The target is a glutaredoxin domain-containing protein from Bacillaceae; the sequence may be one domain of a longer chain. The binder is a 90-residue minibinder. Each round tries one swap on the best design so far, and a swap is carried forward only if the result is predicted to bind better.

Target sequence: MKKNYGVTVFTMPHCPACINLKKWLIKENITFTEKDIIKDLKAQKEFEDLSLKYTPTIFIENGEETHKFIGAPIKELEKILLSESSSK
Starting binder sequence: DDDDDEDIFDIIRKIVKYIARALEDVLNNGDDEDEREVVFEMAKSNYEFIVKLLKEHGLEIKIDEAEDLEALYELFRELYREIKEKMEKS

Computed backbone of the complex, before any changes:
Amino acid sequence: MKKNYGVTVFTMPHCPACINLKKWLIKENITFTEKDIIKDLKAQKEFEDLSLKYTPTIFIENGEETHKFIGAPIKELEKILLSESSSK
Amino acid sequence: DDDDDEDIFDIIRKIVKYIARALEDVLNNGDDEDEREVVFEMAKSNYEFIVKLLKEHGLEIKIDEAEDLEALYELFRELYREIKEKMEKS
Repeated sequence: MKKNYGVTVFTMPHCPACINLKKWLIKENITFTEKDIIKDLKAQKEFEDLSLKYTPTIFIENGEETHKFIGAPIKELEKILLSESSSK
Repeated sequence: DDDDDEDIFDIIRKIVKYIARALEDVLNNGDDEDEREVVFEMAKSNYEFIVKLLKEHGLEIKIDEAEDLEALYELFRELYREIKEKMEKS
């Protein structure tokens, strides 16, 4: 394990971009916390308290920086989370 | 404690409501063209998925295309109305 990242994803059921993002995270063995704003009222409140508007929204924290993305920008996520390994 | 998460129409209705709110917000407050494009593509893909899912559960929706955010917002408003009507007739 190369880097210690906290990865959090706000999602909804039946969301193609959410599905795509989660599939990629699982394929790359990246540990993440899923916060489903439909099924989990605490997640819903947190989503609103943070003024988030879209799902998926992904947060990546490494102790110095916090990165926020909307959608499933795999290329950007690779740069942050997979800086050393090739998934070939 | 036993939520019948099997009421798929109620679940989809909530999802549609959130997406409509997101679309309304970007229409009213979104000045970033890149953000508007990401939101449009995500919501458009979600619309197509939701219409297919509703059909599989017995609610046929006339499939339409939206060429911009405002048109897509109207499609989600129509979905919300259709789902509510289906639920009220059950």

All structures here are computed models, and every outcome is a predicted change in binding, not a measured one.

The site on the target brings together several short stretches. One is the loop Met12, Pro13, His14 and Cys15, which runs into a helix at Pro16 and Ala17; proteins of this family typically carry their redox-active cysteine motif here. Beside it lie Ile37 and Ile38, the helical residues Gln44, Phe47 and Glu48, the loop from Lys53 to Pro56, and Ile70 with Gly71. The surface is therefore largely nonpolar, with one acidic point at Glu48 and one basic point at Lys53.

The binder meets it with two helices. In the starting model, helix 1 places Ile15, Tyr18 and Ile19 against the Met12 loop and the isoleucines, while Arg21 pairs with Glu48 and Asp25 with Lys53. Helix 2 lays Val38, Val39, Met42, Asn46, Phe49 and Leu53 along the other side, from Ile70 to His14.

**Round 1: I15L**

Introduced into the starting design, I15L produces a large predicted loss in binding to the target. Ile15, on helix 1, sits against the target's Met12, Pro13, His14 and Ile38. With Leu15 the modelling settles on no reliable placement of the binder, so there are no new contacts to compare. Leucine is as greasy as isoleucine and the same size, which suggests that the shape of the side chain matters here. Ile15 stays.

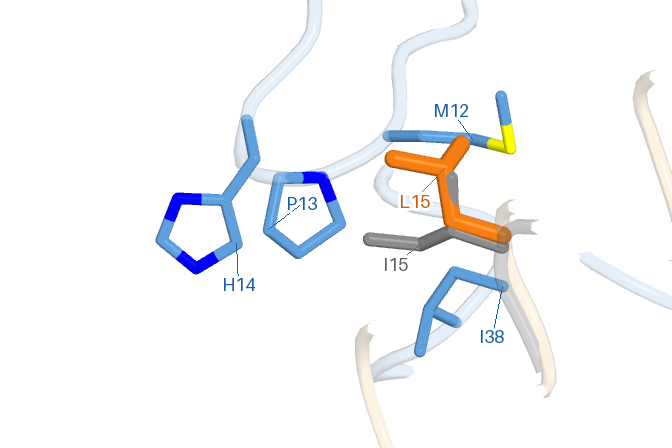
Close-up of I15L, with the old side chain in gray, the new one in orange and the target's Met12, Pro13, His14 and Ile38 in blue. The close-ups each come from a single predicted structure, whose polar contacts are dashed; the description keeps to bonds found in a majority of the models.

**Round 2: N46L**

In this binder, N46L is predicted to reduce binding greatly. Asn46, on helix 2, hydrogen-bonds to the backbone of the target's His14 and rests on Pro16. Leu46 makes only slight contact with Cys15 and Pro16. Elsewhere, Ile15 loses His14 and Met42 exchanges Ala17 for Tyr54. A likely reason for the loss is that leucine's nonpolar side chain cannot replace the hydrogen bond. Asn46 stays.

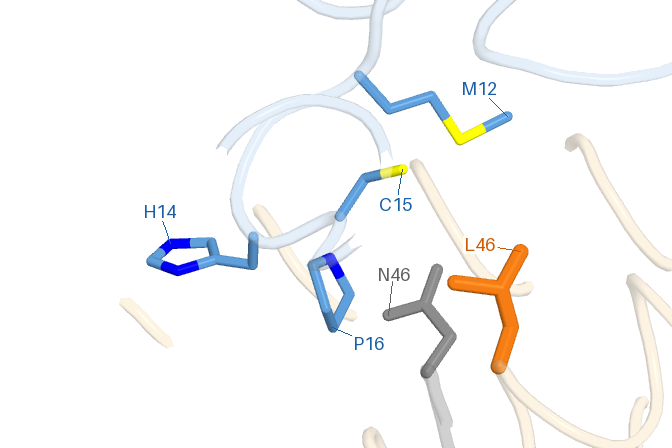
Close-up of N46L beside the target's Met12, His14, Cys15 and Pro16.

**Round 3: K14R**

The K14R substitution is predicted to reduce affinity for the target, by a plain margin. Lys14, on helix 1, lies against the target's Ile38. Arg14 keeps that contact and adds a hydrogen bond to the backbone of Ile38, so the local picture looks richer. Across the interface, however, Asn46 loses both its hydrogen bond to His14 and its contact with Pro16. The cost may lie in that shift, though the model does not show how one leads to the other. Lys14 stays.

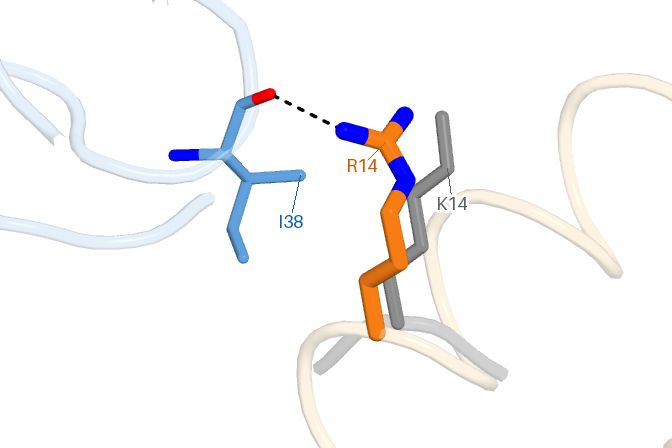
Close-up of K14R beside the target's Ile38.

**Round 4: M42L**

M42L, within the binding region of the binder, is predicted to favor binding to the target, a plain gain. Met42, on helix 2, touches the target's Ala17 and Gly71. Leu42 keeps Gly71 but gives up Ala17, and the salt bridge between the binder's Asp25 and the target's Lys53 also disappears. The contact list thus shrinks while the prediction improves, and the contacts do not explain why. Leucine is the less flexible side chain, which may help. M42L is carried forward.

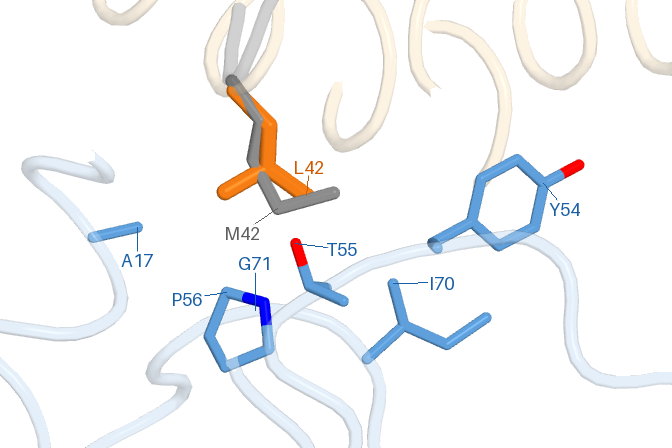
Close-up of M42L beside the target's Ala17, Tyr54, Thr55, Pro56, Ile70 and Gly71.

**Round 5: V26A**

Introduced into the best design so far, V26A produces no net predicted change in binding to the target. Val26 lies near the end of helix 1, where it only grazes the target's Tyr54, and Ala26 does the same. With so little contact to begin with, trimming the side chain probably has little to cost. Val26 stays.

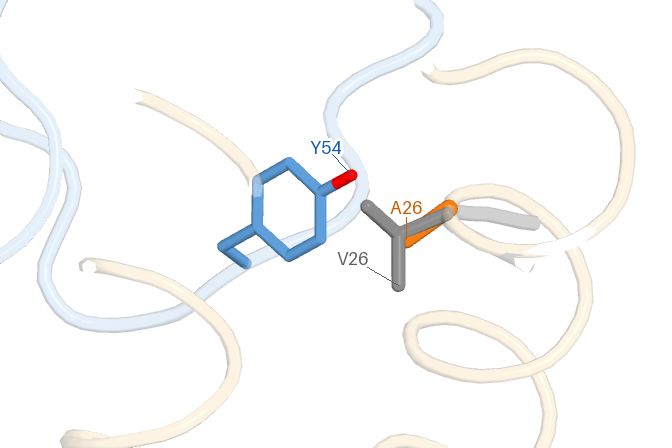
Close-up of V26A beside the target's Tyr54.

**Round 6: V39A**

In this binder, V39A is not predicted to alter binding. Val39, on helix 2, rests against the target's Tyr54, and the smaller Ala39 still reaches it. Around it, Val26 moves onto Tyr54 and the Asp25 salt bridge with Lys53 returns. These additions may offset the lost bulk, but they bring no predicted advantage. Val39 stays.

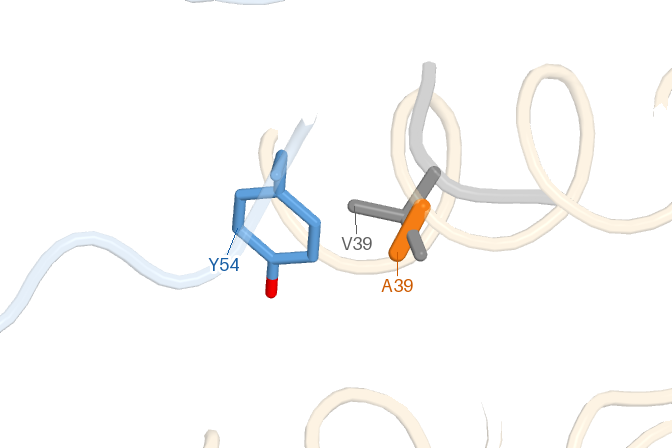
Close-up of V39A beside the target's Tyr54.

**Round 7: N46Q**

The N46Q substitution is predicted to enhance affinity for the target, by a plain margin. Asn46 holds the backbone of the target's His14 and rests on Pro16. Gln46 keeps both contacts, adds a hydrogen bond to Tyr54, and lies against His14 and Cys15 as well. Nearby, Ile19 gains Tyr54, Val26 gains Lys53 and the Asp25 salt bridge is present, while Lys14 lets go of Ile38 and Ile15 of Met12 and His14. Glutamine has the same amide group as asparagine on a longer side chain, and that extra reach plausibly accounts for the gain. N46Q is carried forward, alongside M42L.

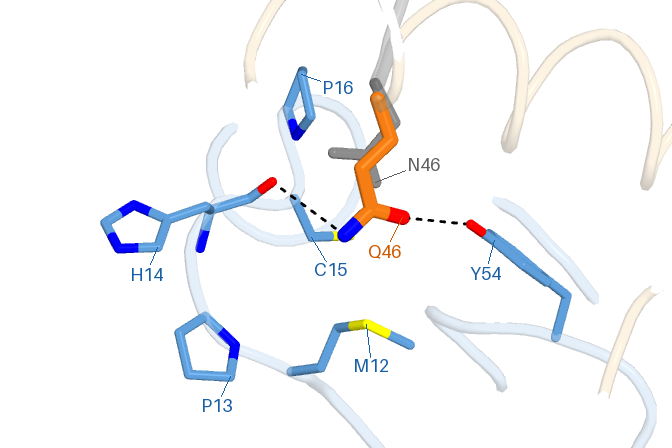
Close-up of N46Q beside the target's Met12, Pro13, His14, Cys15, Pro16 and Tyr54.

**Round 8: L53T**

L53T, within the binding region of the binder, has a neutral predicted influence on binding to the target. Leu53, towards the end of helix 2, leans on the target's His14. The smaller, more polar Thr53 hardly reaches it. Since the prediction holds steady, this contact probably contributes little. Leu53 stays.

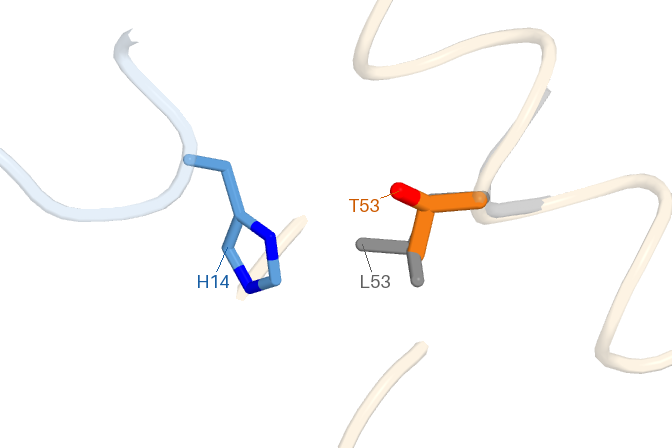
Close-up of L53T beside the target's His14.

**Round 9: I19Y**

Introduced into the best design so far, I19Y produces a large predicted loss in binding to the target. Ile19, on helix 1, touches the target's Met12 and Tyr54. Tyr19 keeps Met12 but loses Tyr54. Val26 and Glu35 both come away from Lys53, and Leu42 from Ile70, while Ile8, Ile11 and Lys14 pick up contacts with His14, Pro13 and Ile38. The bulkier tyrosine may not fit in the space that isoleucine fills. Ile19 stays.

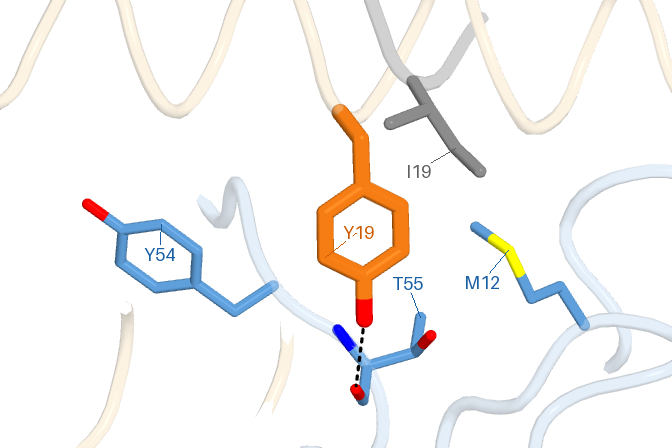
Close-up of I19Y beside the target's Met12, Tyr54 and Thr55.

**Round 10: K14L**

In this binder, K14L is predicted to reduce binding, by a plain margin. In the best design so far Lys14 has no lasting contact with the target; Leu14 gains one, with Ile38. At the same time Ile19 loses both Met12 and Tyr54, and Val26 loses Lys53. The new greasy contact does not appear to make up for those losses, although why they follow from this swap is not clear from the model. Lys14 stays.

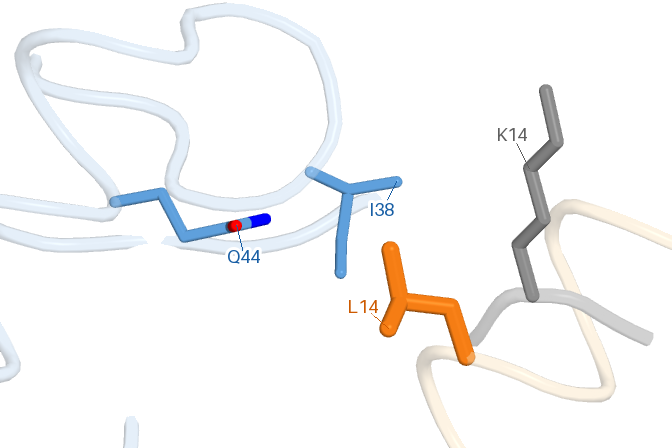
Close-up of K14L beside the target's Ile38 and Gln44.

**Round 11: E67K**

The E67K substitution is predicted to be neutral with respect to affinity for the target. Residue 67 lies in a loop of the binder, and neither Glu67 nor Lys67 makes a lasting contact with the target. Reversing a charge probably matters little at a position this far from the interface. Glu67 stays.

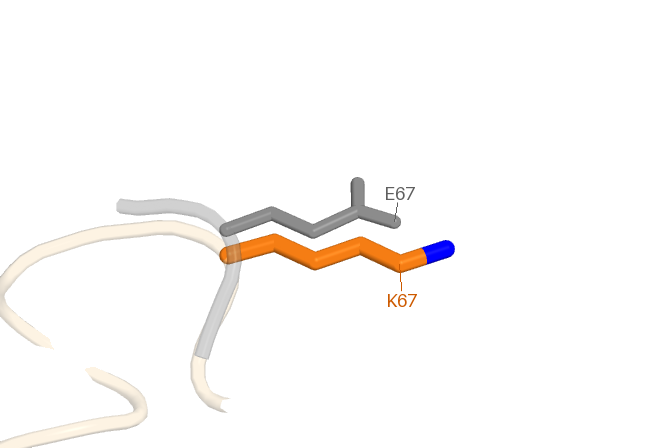
Close-up of E67K, with no target residue close enough to be drawn.

**Round 12: F49S**

F49S, within the binding region of the binder, is predicted to disfavor binding to the target, by a plain margin. Phe49, on helix 2, covers the target's His14 and Pro16. Ser49 still touches Pro16 but no longer His14, and Ile19 loses Met12 and Tyr54. Serine is small and polar, so the likely cost is the nonpolar, aromatic surface that phenylalanine provides. Phe49 stays.

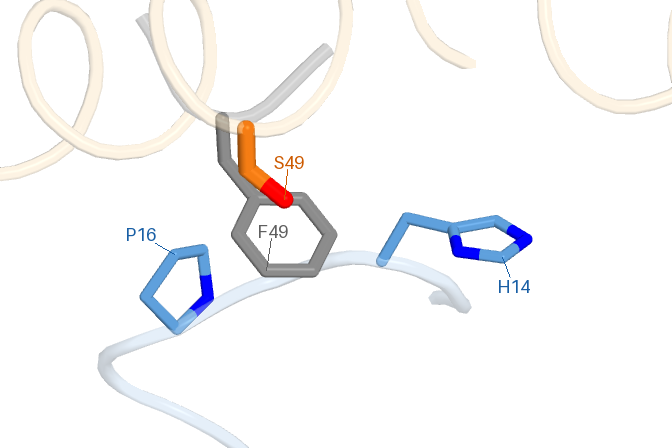
Close-up of F49S beside the target's His14 and Pro16.

**Round 13: Y18D**

Introduced into the best design so far, Y18D produces a large predicted loss in binding to the target. Tyr18, on helix 1, lies against the target's Ile37, Ile38 and Gln44 and hydrogen-bonds to Glu48. Asp18 brings a negative charge close to that same glutamate, and the binder settles in a different pose. Repulsion between the two acids, together with the loss of the aromatic ring, is a plausible cause. Tyr18 stays.

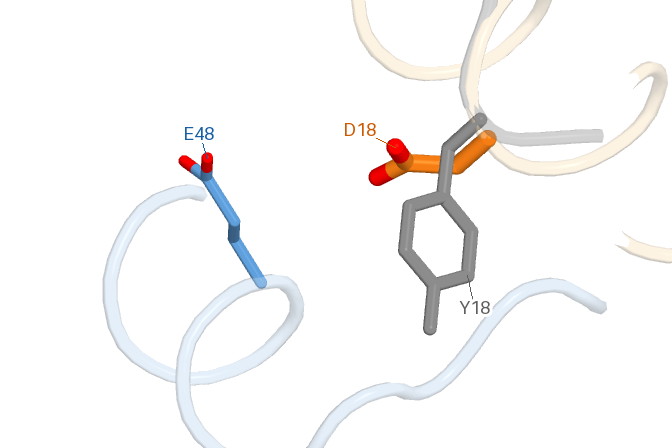
Close-up of Y18D beside the target's Glu48, with the old binder laid onto the new pose.

**Round 14: V38L**

In this binder, V38L is predicted to reduce binding, by a plain margin. Val38, on helix 2, rests on the target's Ile70, and so does Leu38. The differences lie elsewhere: Ile15 regains Met12 and His14, while Ile19 loses Tyr54 and both Val26 and Glu35 lose Lys53. The larger leucine may crowd this spot and nudge the helices. Val38 stays.

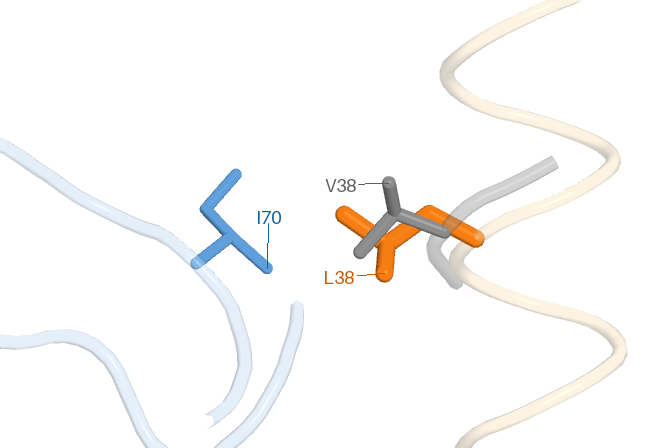
Close-up of V38L beside the target's Ile70.

**Round 15: F49W**

The F49W substitution is predicted to reduce affinity for the target, by a plain margin. Trp49 keeps Phe49's contacts with the target's His14 and Pro16 and adds one with the target's own Ile19. Yet the binder's Ile19 loses Tyr54, and Val26 and Glu35 lose Lys53. Tryptophan is aromatic too, so its greater size is the likelier problem. Phe49 stays.

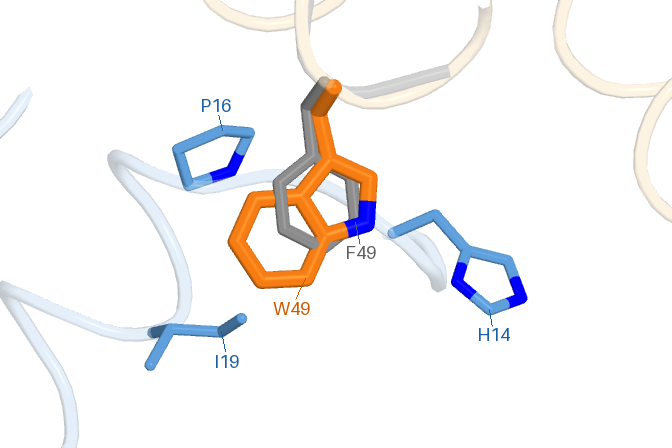
Close-up of F49W beside the target's His14, Pro16 and Ile19.

**Round 16: R21Y**

R21Y, within the binding region of the binder, is predicted to disfavor binding to the target, by a plain margin. Arg21, on helix 1, forms a salt bridge with the target's Glu48. Tyr21 makes no lasting contact, and the contacts of Ile19 with Tyr54 and of Val26 and Glu35 with Lys53 are lost as well. Tyrosine carries no positive charge to pair with the glutamate, which probably explains part of the loss. Arg21 stays.

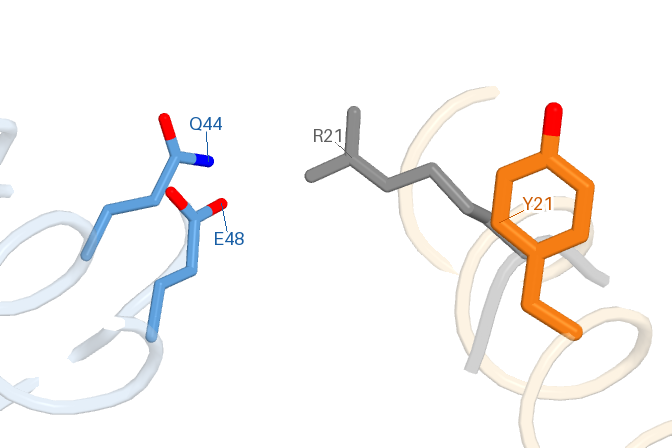
Close-up of R21Y beside the target's Gln44 and Glu48.

**Round 17: E35Y**

Introduced into the best design so far, E35Y produces a large predicted loss in binding to the target. Glu35, on helix 2, lies against the target's Lys53. Tyr35 turns to Ile70 instead, while Tyr18 loses its hydrogen bond to Glu48 and Gln46 its contact with His14. Exchanging an acid beside a lysine for an uncharged ring gives up a favorable pairing of charges, a plausible part of the cost. Glu35 stays.

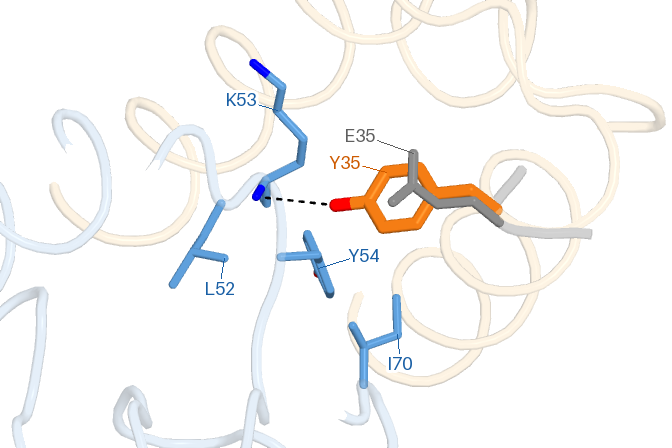
Close-up of E35Y beside the target's Leu52, Lys53, Tyr54 and Ile70.

**The best design and what the target wants**

The best design overall is the one reached in Round 7, which carries M42L + N46Q. It is predicted to bind far better than the starting design, and its modelled interface is a confident one.

Final binder sequence: DDDDDEDIFDIIRKIVKYIARALEDVLNNGDDEDEREVVFELAKSQYEFIVKLLKEHGLEIKIDEAEDLEALYELFRELYREIKEKMEKS

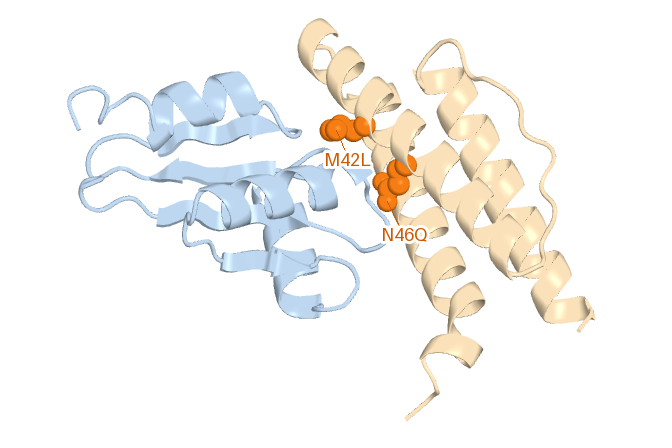
The whole final complex, with the target in pale blue, the binder in pale orange and the side chains that differ from the start as orange spheres.

The predictions favor a binder that fits this surface closely. On helix 1, they favor isoleucine at 15 and 19, facing the Met12 loop, Ile38 and Tyr54; leucine at 15 and tyrosine at 19 both fare much worse. Position 18 calls for an aromatic residue that can also hydrogen-bond to Glu48, and position 21 for a positive charge facing that same glutamate. An acid at 18 is to be avoided. Lysine at 14 is preferred to arginine or leucine, for reasons the contacts leave open.

On helix 2, position 46 matters most clearly: a polar side chain that holds the backbone of His14 is favored, and the longer glutamine, which also reaches Tyr54, is better than asparagine. Phenylalanine suits 49, where serine seems too small and tryptophan perhaps too large. Valine is preferred to leucine at 38, leucine to methionine at 42, and an acid to tyrosine at 35, beside Lys53. Positions 26, 39 and 53 tolerate the smaller side chains tried, though 26 and 39 were tested before N46Q was in place.

Two cautions follow. An added contact is no guarantee of a better prediction, as K14R, K14L and F49W show. And because many swaps also disturb contacts far from the changed residue, the reasons given here remain inferences.